The target was a DUF6314 domain-containing protein from Pseudomonadota. Its binding site spread across several beta strands and the neighboring loops, a surface that mixed hydrophobic and charged side chains. Its partner was a helical minibinder of 90 residues.

Target sequence: MRPRDCGPLVTAGVQILQNLRGAWMLRRDIEPGGAQLHGDAVFARFGEGALAYRESSILTLADGRVFSACRQYRYRLSEDSVVVEFADGPHIGTQFLSVSFSRTDTGLEASGVYACGDDTYHATYRILGPAAFEVVIMVQGPAKAYELVSRYSRSG

Starting binder sequence: MTMKEIVREAVKIVEEEVKSKGFDAERAIKFTEELFKEIIKKSEPPEFYKSTQENIASKAKNSKNGEEFFKELKSAKKEALLAVELLFRE

The predicted pose of the binder on its target:
């Protein structure tokens, strides 16, 4: 895909997947309400131009109740985008997000929107360096409004 | 069937069983375990459903009577439904 305008330059998806590959420590804060999640995430190579994402975690609700969970996604290249697909759960095999990364003053950023019924999920990825990235998801719907801030880190 | 629908149905089945047979903590725990064994066979991810089963069993173990258990069961349902939403985009 060729550049067309004076907007941000698109970073090659191969470089994005290389940057994500490997094991990460994960912390996720949910607001309002104060739920928190801690765990591990791994982006493992999955054929050409794709990564298998697996998250193993413990969610603690504000009242202290604890749930163990595993969540899976597939990250793949599609032209100048990174497509994130559900790899488990009721929507397995369908698209969650399609995002294109561009450079900002703090690193690389990409945004996308997922719609599920009357709810919307506005996701922003921020790649801060080889050892840190964040995903912020703002959720809005008739009966829900909250934000998930997922912080991924590893020893640099 | 969505994960929220599975949680709602499972809690309803436990509630109806205990209403029918009367509250006994050990019986409620065993029934919940057998019910969730079947759910885990047919539904992913098993870790979430195991956590839900354990939460319900803990509330049964710590309840003094049926009235208290039914209040705690409503709480367990609410907690599990919120967890589904936060974990699985439902």
């Amino acid at each position: 895909m060729r550049p067309r305008d004076c907007g941000p330059l698109v970073t090659a998806g191969v470089q994005i997947l290389q940057n994500l590959r490997g094991a990460w420590m994960l912390r996720r804060d949910i607001e309002p309400g104060g739920a928190q999640l801690h765990g591990d995430a791994v982006f493992a190579r999955f054929g050409e131009g794709a990564l298998a994402y697996r998250e193993s975690s413990i969610l603690t609700l504000a009242d202290g109740r604890v749930f163990s969970a595993c969540r899976q996604y597939r990250y793949r290249l599609s032209e100048d985008s990174v497509v994130v697909e559900f790899a488990d759960g009721p929507h397995i095999g369908t698209q969650f997000l399609s995002v294109s990364f561009s450079r900002t003053d703090t690193g690389l950023e990409a945004s996308g929107v997922y719609a599920c019924g009357d709810d919307t999920y506005h996701a922003t990825y921020r790649i801060l360096g080889p050892a840190a990235f964040e995903v912020v998801i703002m959720v809005q719907g008739p009966a829900k409004a909250y934000e998930l801030v997922s912080r991924y880190s590893r020893s640099g | 069937m969505t994960m929220k629908e599975i949680v709602r149905e499972a809690v309803k089945i436990v509630e109806e069983e205990v209403k029918s047979k009367g509250f006994d903590a050990e019986r409620a725990i065993k029934f919940t375990e057998e019910l969730f064994k079947e759910i885990i066979k047919k539904s992913e991810p098993p870790e979430f459903y195991k956590s839900t089963q354990e939460n319900i069993a803990s509330k049964a173990k710590n309840s003094k009577n049926g009235e208290e258990f039914f209040k705690e069961l409503k709480s367990a349902k609410k907690e599990a439904l919120l967890a589904v939403e936060l974990l699985f985009r439902e």

All structures and binding effects described here came from computation rather than measurement. Each trial made one change to the parent sequence, meaning the best binder up to that point, and was judged against it.

Following a change of L to V at position 87, in the fourth helix, the binder was predicted to bind less tightly. Leucine had rested against target L59 and A69, whereas valine reached only A69 of the two, and binder L86 also lost touch with L59. The backbone hydrogen bond to target R71 survived, suggesting that the shorter side chain simply covered too little hydrophobic surface.

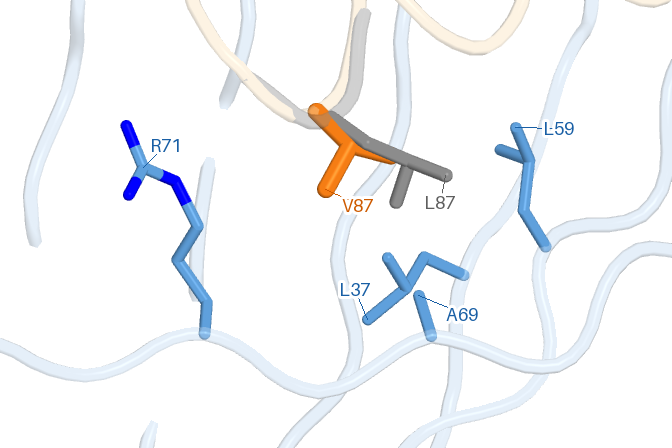
L to V at position 87, with the old side chain in gray, the new one in orange, and target L37, L59, A69 and R71 in blue. Each close-up shows one of several predicted models, with close polar atoms joined by dashes; the description keeps to bonds found in a majority of the models.

With E to Y at position 85, on the same helix, the modelled association deteriorated sharply. Glutamate had lain against target K144 and Y146 and formed a salt bridge with the lysine. Tyrosine could not supply that charge, but the variant could not be placed reliably on the target, so the explanation remained tentative.

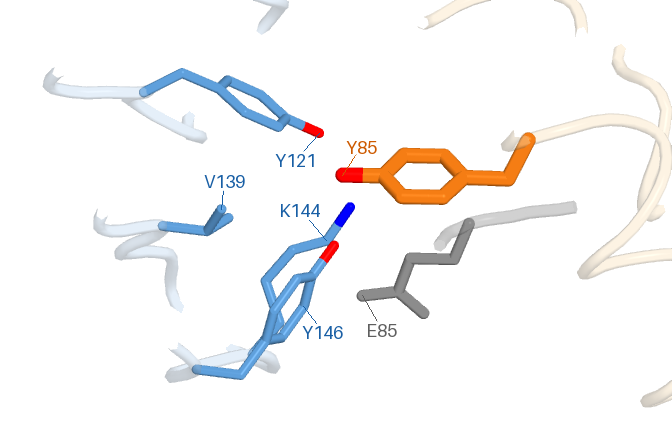
E to Y at position 85, with the variant laid onto the parent's pose beside target Y121, V139, K144 and Y146.

The computed outcome of E to V at position 79, earlier in that helix, was a much less stable complex. Valine still touched target L61, R65 and F67, but the salt bridge to R65 disappeared, as did the contact of binder N55 with that arginine. Depriving R65 of a polar partner apparently outweighed any relief from removing a negative charge near target D63.

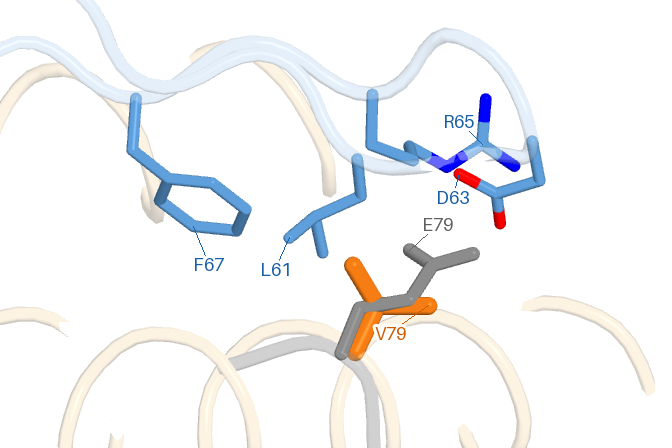
E to V at position 79, with target L61, D63, R65 and F67.

The variant with A to V at position 83, also in the fourth helix, was predicted to be a far weaker binder than the parent sequence. Alanine had sat against target F67. Valine added a contact with target L61, but the binder shifted, and its F48 lost both the contact with F67 and a backbone hydrogen bond to target S68. There was probably too little room for a branched side chain.

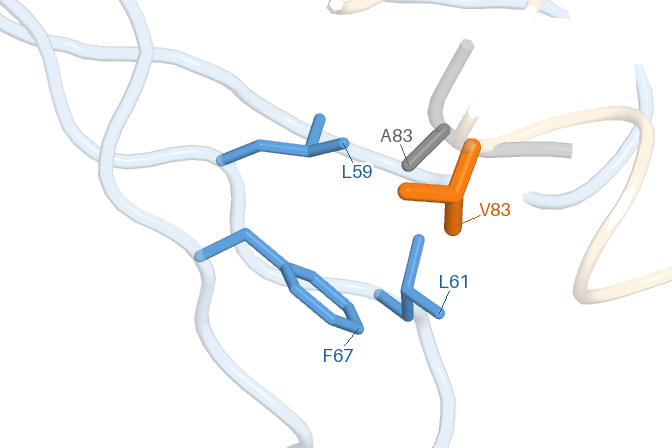
A to V at position 83, with target L59, L61 and F67.

Compared with the parent sequence, M to L at position 3, in the first helix, produced about equivalent predicted binding. Methionine had only grazed target P90. Leucine settled against it, while binder R89 lost a backbone hydrogen bond to target Y121. This peripheral contact brought no evident net benefit, and the change was not kept.

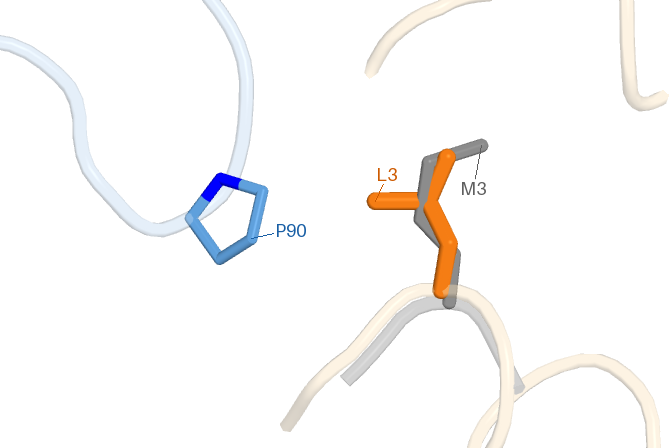
M to L at position 3, with target P90.

Following L to Q at position 86, in the fourth helix, the binder was expected to hold the target much less tightly. Leucine had contacted target L59 and Y146, and glutamine exchanged L59 for I30. Contacts of binder N55 with target R65 and of binder E79 with target F67 also lapsed. A polar amide was probably ill suited to such hydrophobic surroundings.

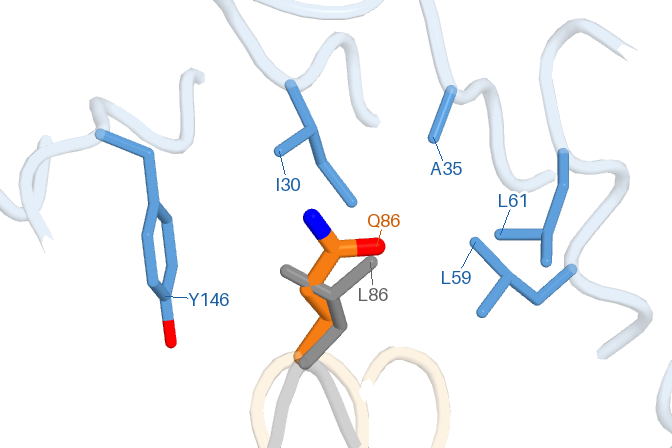
L to Q at position 86, with target I30, L59 and Y146 among the residues shown.

With F to W at position 88, at the end of that helix, the predicted association deteriorated. Phenylalanine had leaned on target R71, with a backbone hydrogen bond to the same residue. Tryptophan stayed against R71 and extended to target D88 and G89, but lost the hydrogen bond, perhaps the price of accommodating the larger ring.

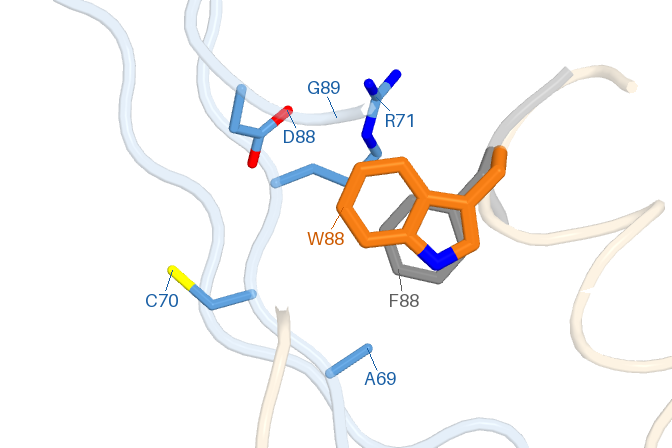
F to W at position 88, near target R71, D88 and G89.

The outcome of L to M at position 86 was a destabilized complex in the model. Methionine retained target L59 and reached I30 and A35, but left Y146, and binder E85 drew away from target K144 and Y146. Together with the glutamine trial, this suggested that leucine's shape mattered as well as its hydrophobicity.

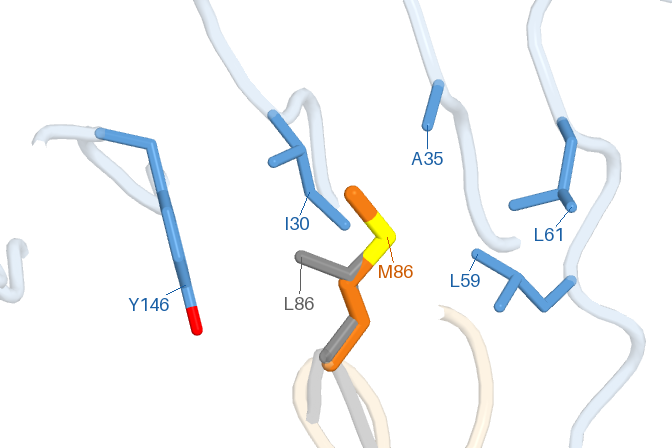
L to M at position 86, with target I30, A35, L59, L61 and Y146.

The variant with E to Q at position 47, in the third helix, was essentially no different from the parent sequence in predicted binding. Both side chains lay against target S68, a contact that seemed not to need a charge. Glutamate was retained.

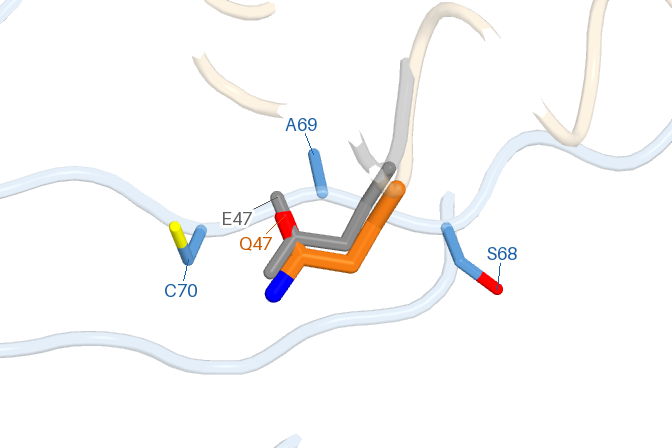
E to Q at position 47, with target S68, A69 and C70.

Relative to the parent sequence, A to E at position 80, in the fourth helix, produced looser computed binding. Alanine's contact with target F67 gave way to a salt bridge with target R65, close to the like charge of D63. The binder moved, and although it made new contacts, its F48 and S51 lost their hydrogen bonds to the backbone of target S68. The added ion pair apparently did not repay that displacement.

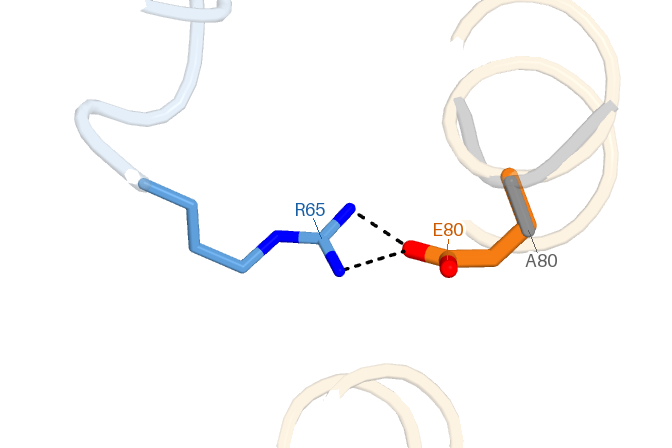
A to E at position 80, with the parent laid onto the new pose beside target R65.

Following L to Y at position 87, the binder was predicted to bind far less tightly. Tyrosine kept target A69, spread onto L37, C70 and R71, and formed hydrogen bonds with target E55 and S57. Yet neither it nor binder L86 touched target L59 any longer. Valine had caused the same loss, hinting that a close fit at L59 counted for more than a wider footprint.

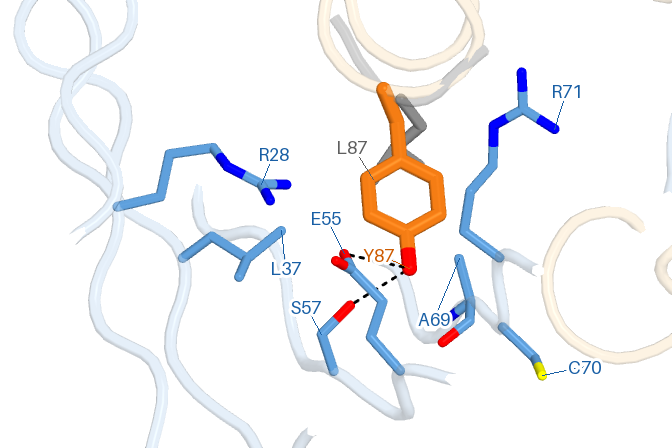
L to Y at position 87, among target L37, E55, S57, A69, C70 and R71.

With S to Y at position 51, in the third helix, the computed association worsened greatly. Serine had touched target F67 while hydrogen bonding to the backbone of S68. Tyrosine reached target L61 and R65 as well as F67 but gave up that bond, and the binder shifted, breaking the backbone link between its F48 and target S68. The ring was probably too bulky for so close an approach.

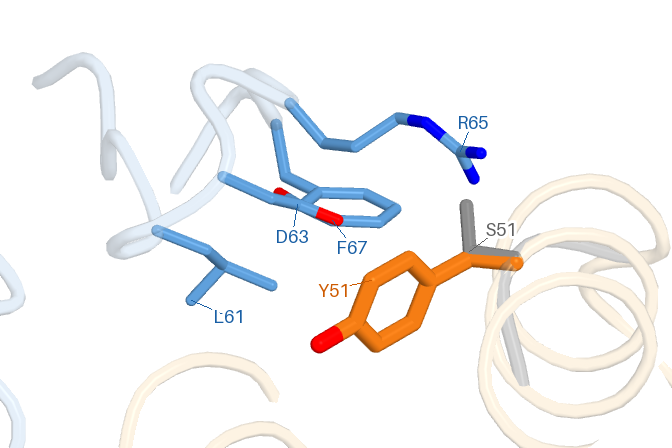
S to Y at position 51, with the parent laid onto the new pose beside target L61, D63, R65 and F67.

The predicted outcome of R to G at position 89, in the loop after the fourth helix, was a much more stable complex, and this variant became the parent sequence. Arginine had contacted target F86, F96 and Y121 and hydrogen bonded to Y73. Glycine kept only the backbone hydrogen bond to Y121. Binder E47 and F88 gained contacts with target A69, while backbone hydrogen bonds to target R71 and K144 were lost. The contacts alone did not explain the gain. Burying a charge among aromatic rings may have been costly, or glycine may have eased backbone strain.

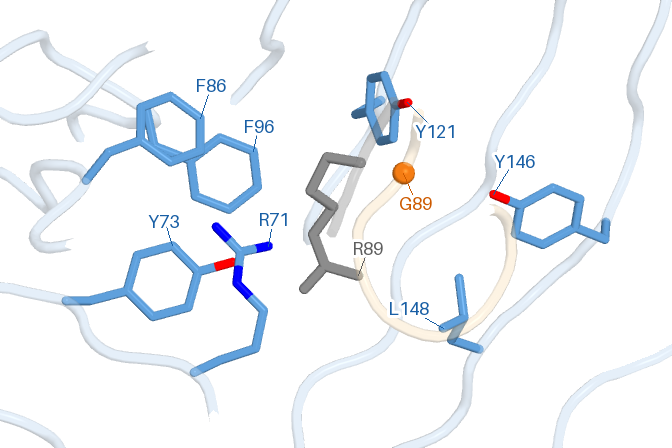
R to G at position 89, near target Y73, F86, F96 and Y121.

The variant with E to S at position 79 roughly matched the new parent sequence in modelled binding and was not carried forward. Serine gave up the salt bridge and the contact with target L61, but stayed against F67 and hydrogen bonded to target D63 and R65. Binder S75 also bonded to R65. These polar links, which valine's side chain could not make, plausibly stood in for the ion pair.

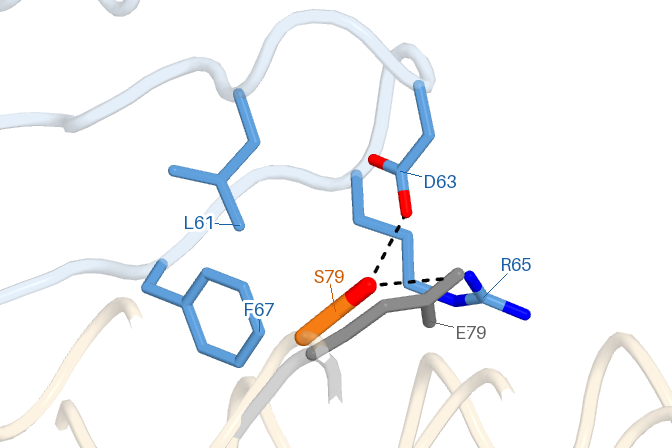
E to S at position 79, with target L61, D63, R65 and F67.

Compared with the parent sequence, P to F at position 45, in the loop before the third helix, produced tighter predicted binding, and the change was kept. Proline had scarcely reached target C70, whereas phenylalanine lay against the target loop at D88 and G89. Binder E44 joined in, touching D88 and hydrogen bonding to the backbone of target G89. Engaging this loop seemed to outweigh the loss of the contacts that binder E47 and F88 had made with target A69.

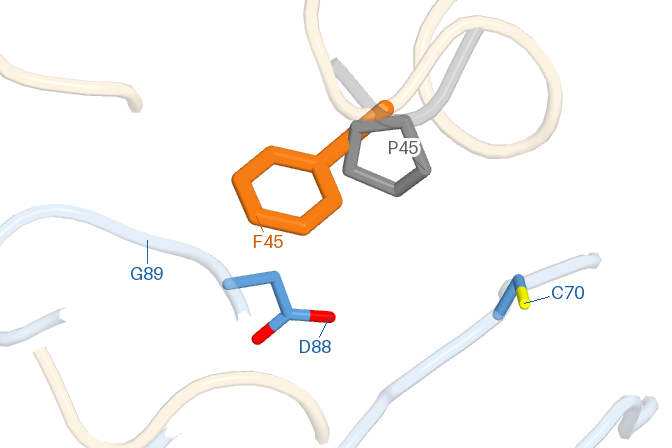
P to F at position 45, with target C70, D88 and G89.

Following E to D at position 79, the binder was expected to bind about as tightly as the parent sequence, so glutamate stayed. The shorter aspartate no longer touched target D63, though its charge remained nearby, and it preserved the salt bridge to target R65 and the contacts with L61 and F67. A polar partner for R65 appeared to matter more than side-chain length.

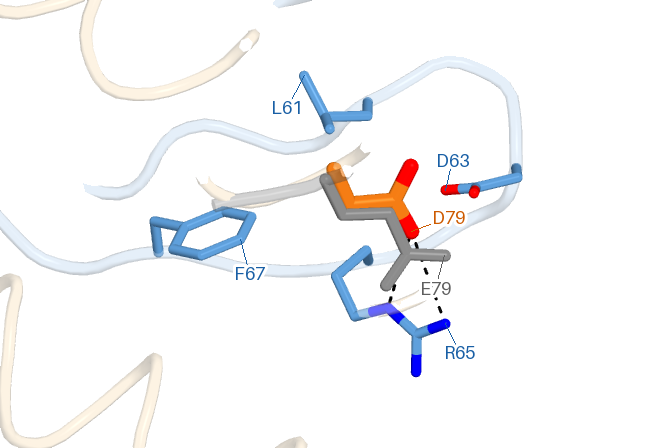
E to D at position 79, with target L61, D63, R65 and F67.

The best design overall combined R to G at position 89 with P to F at position 45. Its interface was modelled with confidence, and it was predicted to bind far better than the starting binder.

Final binder sequence: MTMKEIVREAVKIVEEEVKSKGFDAERAIKFTEELFKEIIKKSEFPEFYKSTQENIASKAKNSKNGEEFFKELKSAKKEALLAVELLFGE

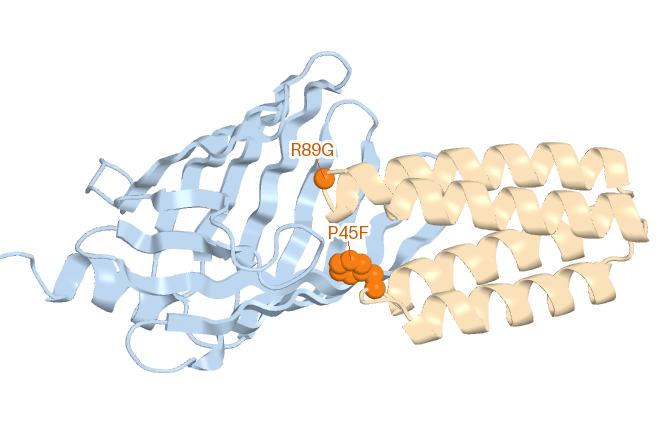
The whole final complex, with the target in pale blue, the binder in pale orange, and the side chains that differ from the start as orange spheres.

Taken together, the predictions favored a binder that fitted closely over target L59, L61 and F67. That meant small residues at binder positions 51, 80 and 83, here serine and two alanines, which let binder F48 and S51 hydrogen bond to the backbone of target S68, and leucines at 86 and 87 to cover L59. Around this core, they favored a polar or acidic residue at 79 for target R65, glutamate over tyrosine at 85 beside target K144, phenylalanine over tryptophan at 88, glycine over arginine at 89, and phenylalanine at 45 against the target loop. Binder positions 3 and 47 tolerated conservative changes. The predictions argued against adding bulk near target F67, replacing either leucine with a shorter, more flexible or polar side chain, and leaving target R65 without a polar partner.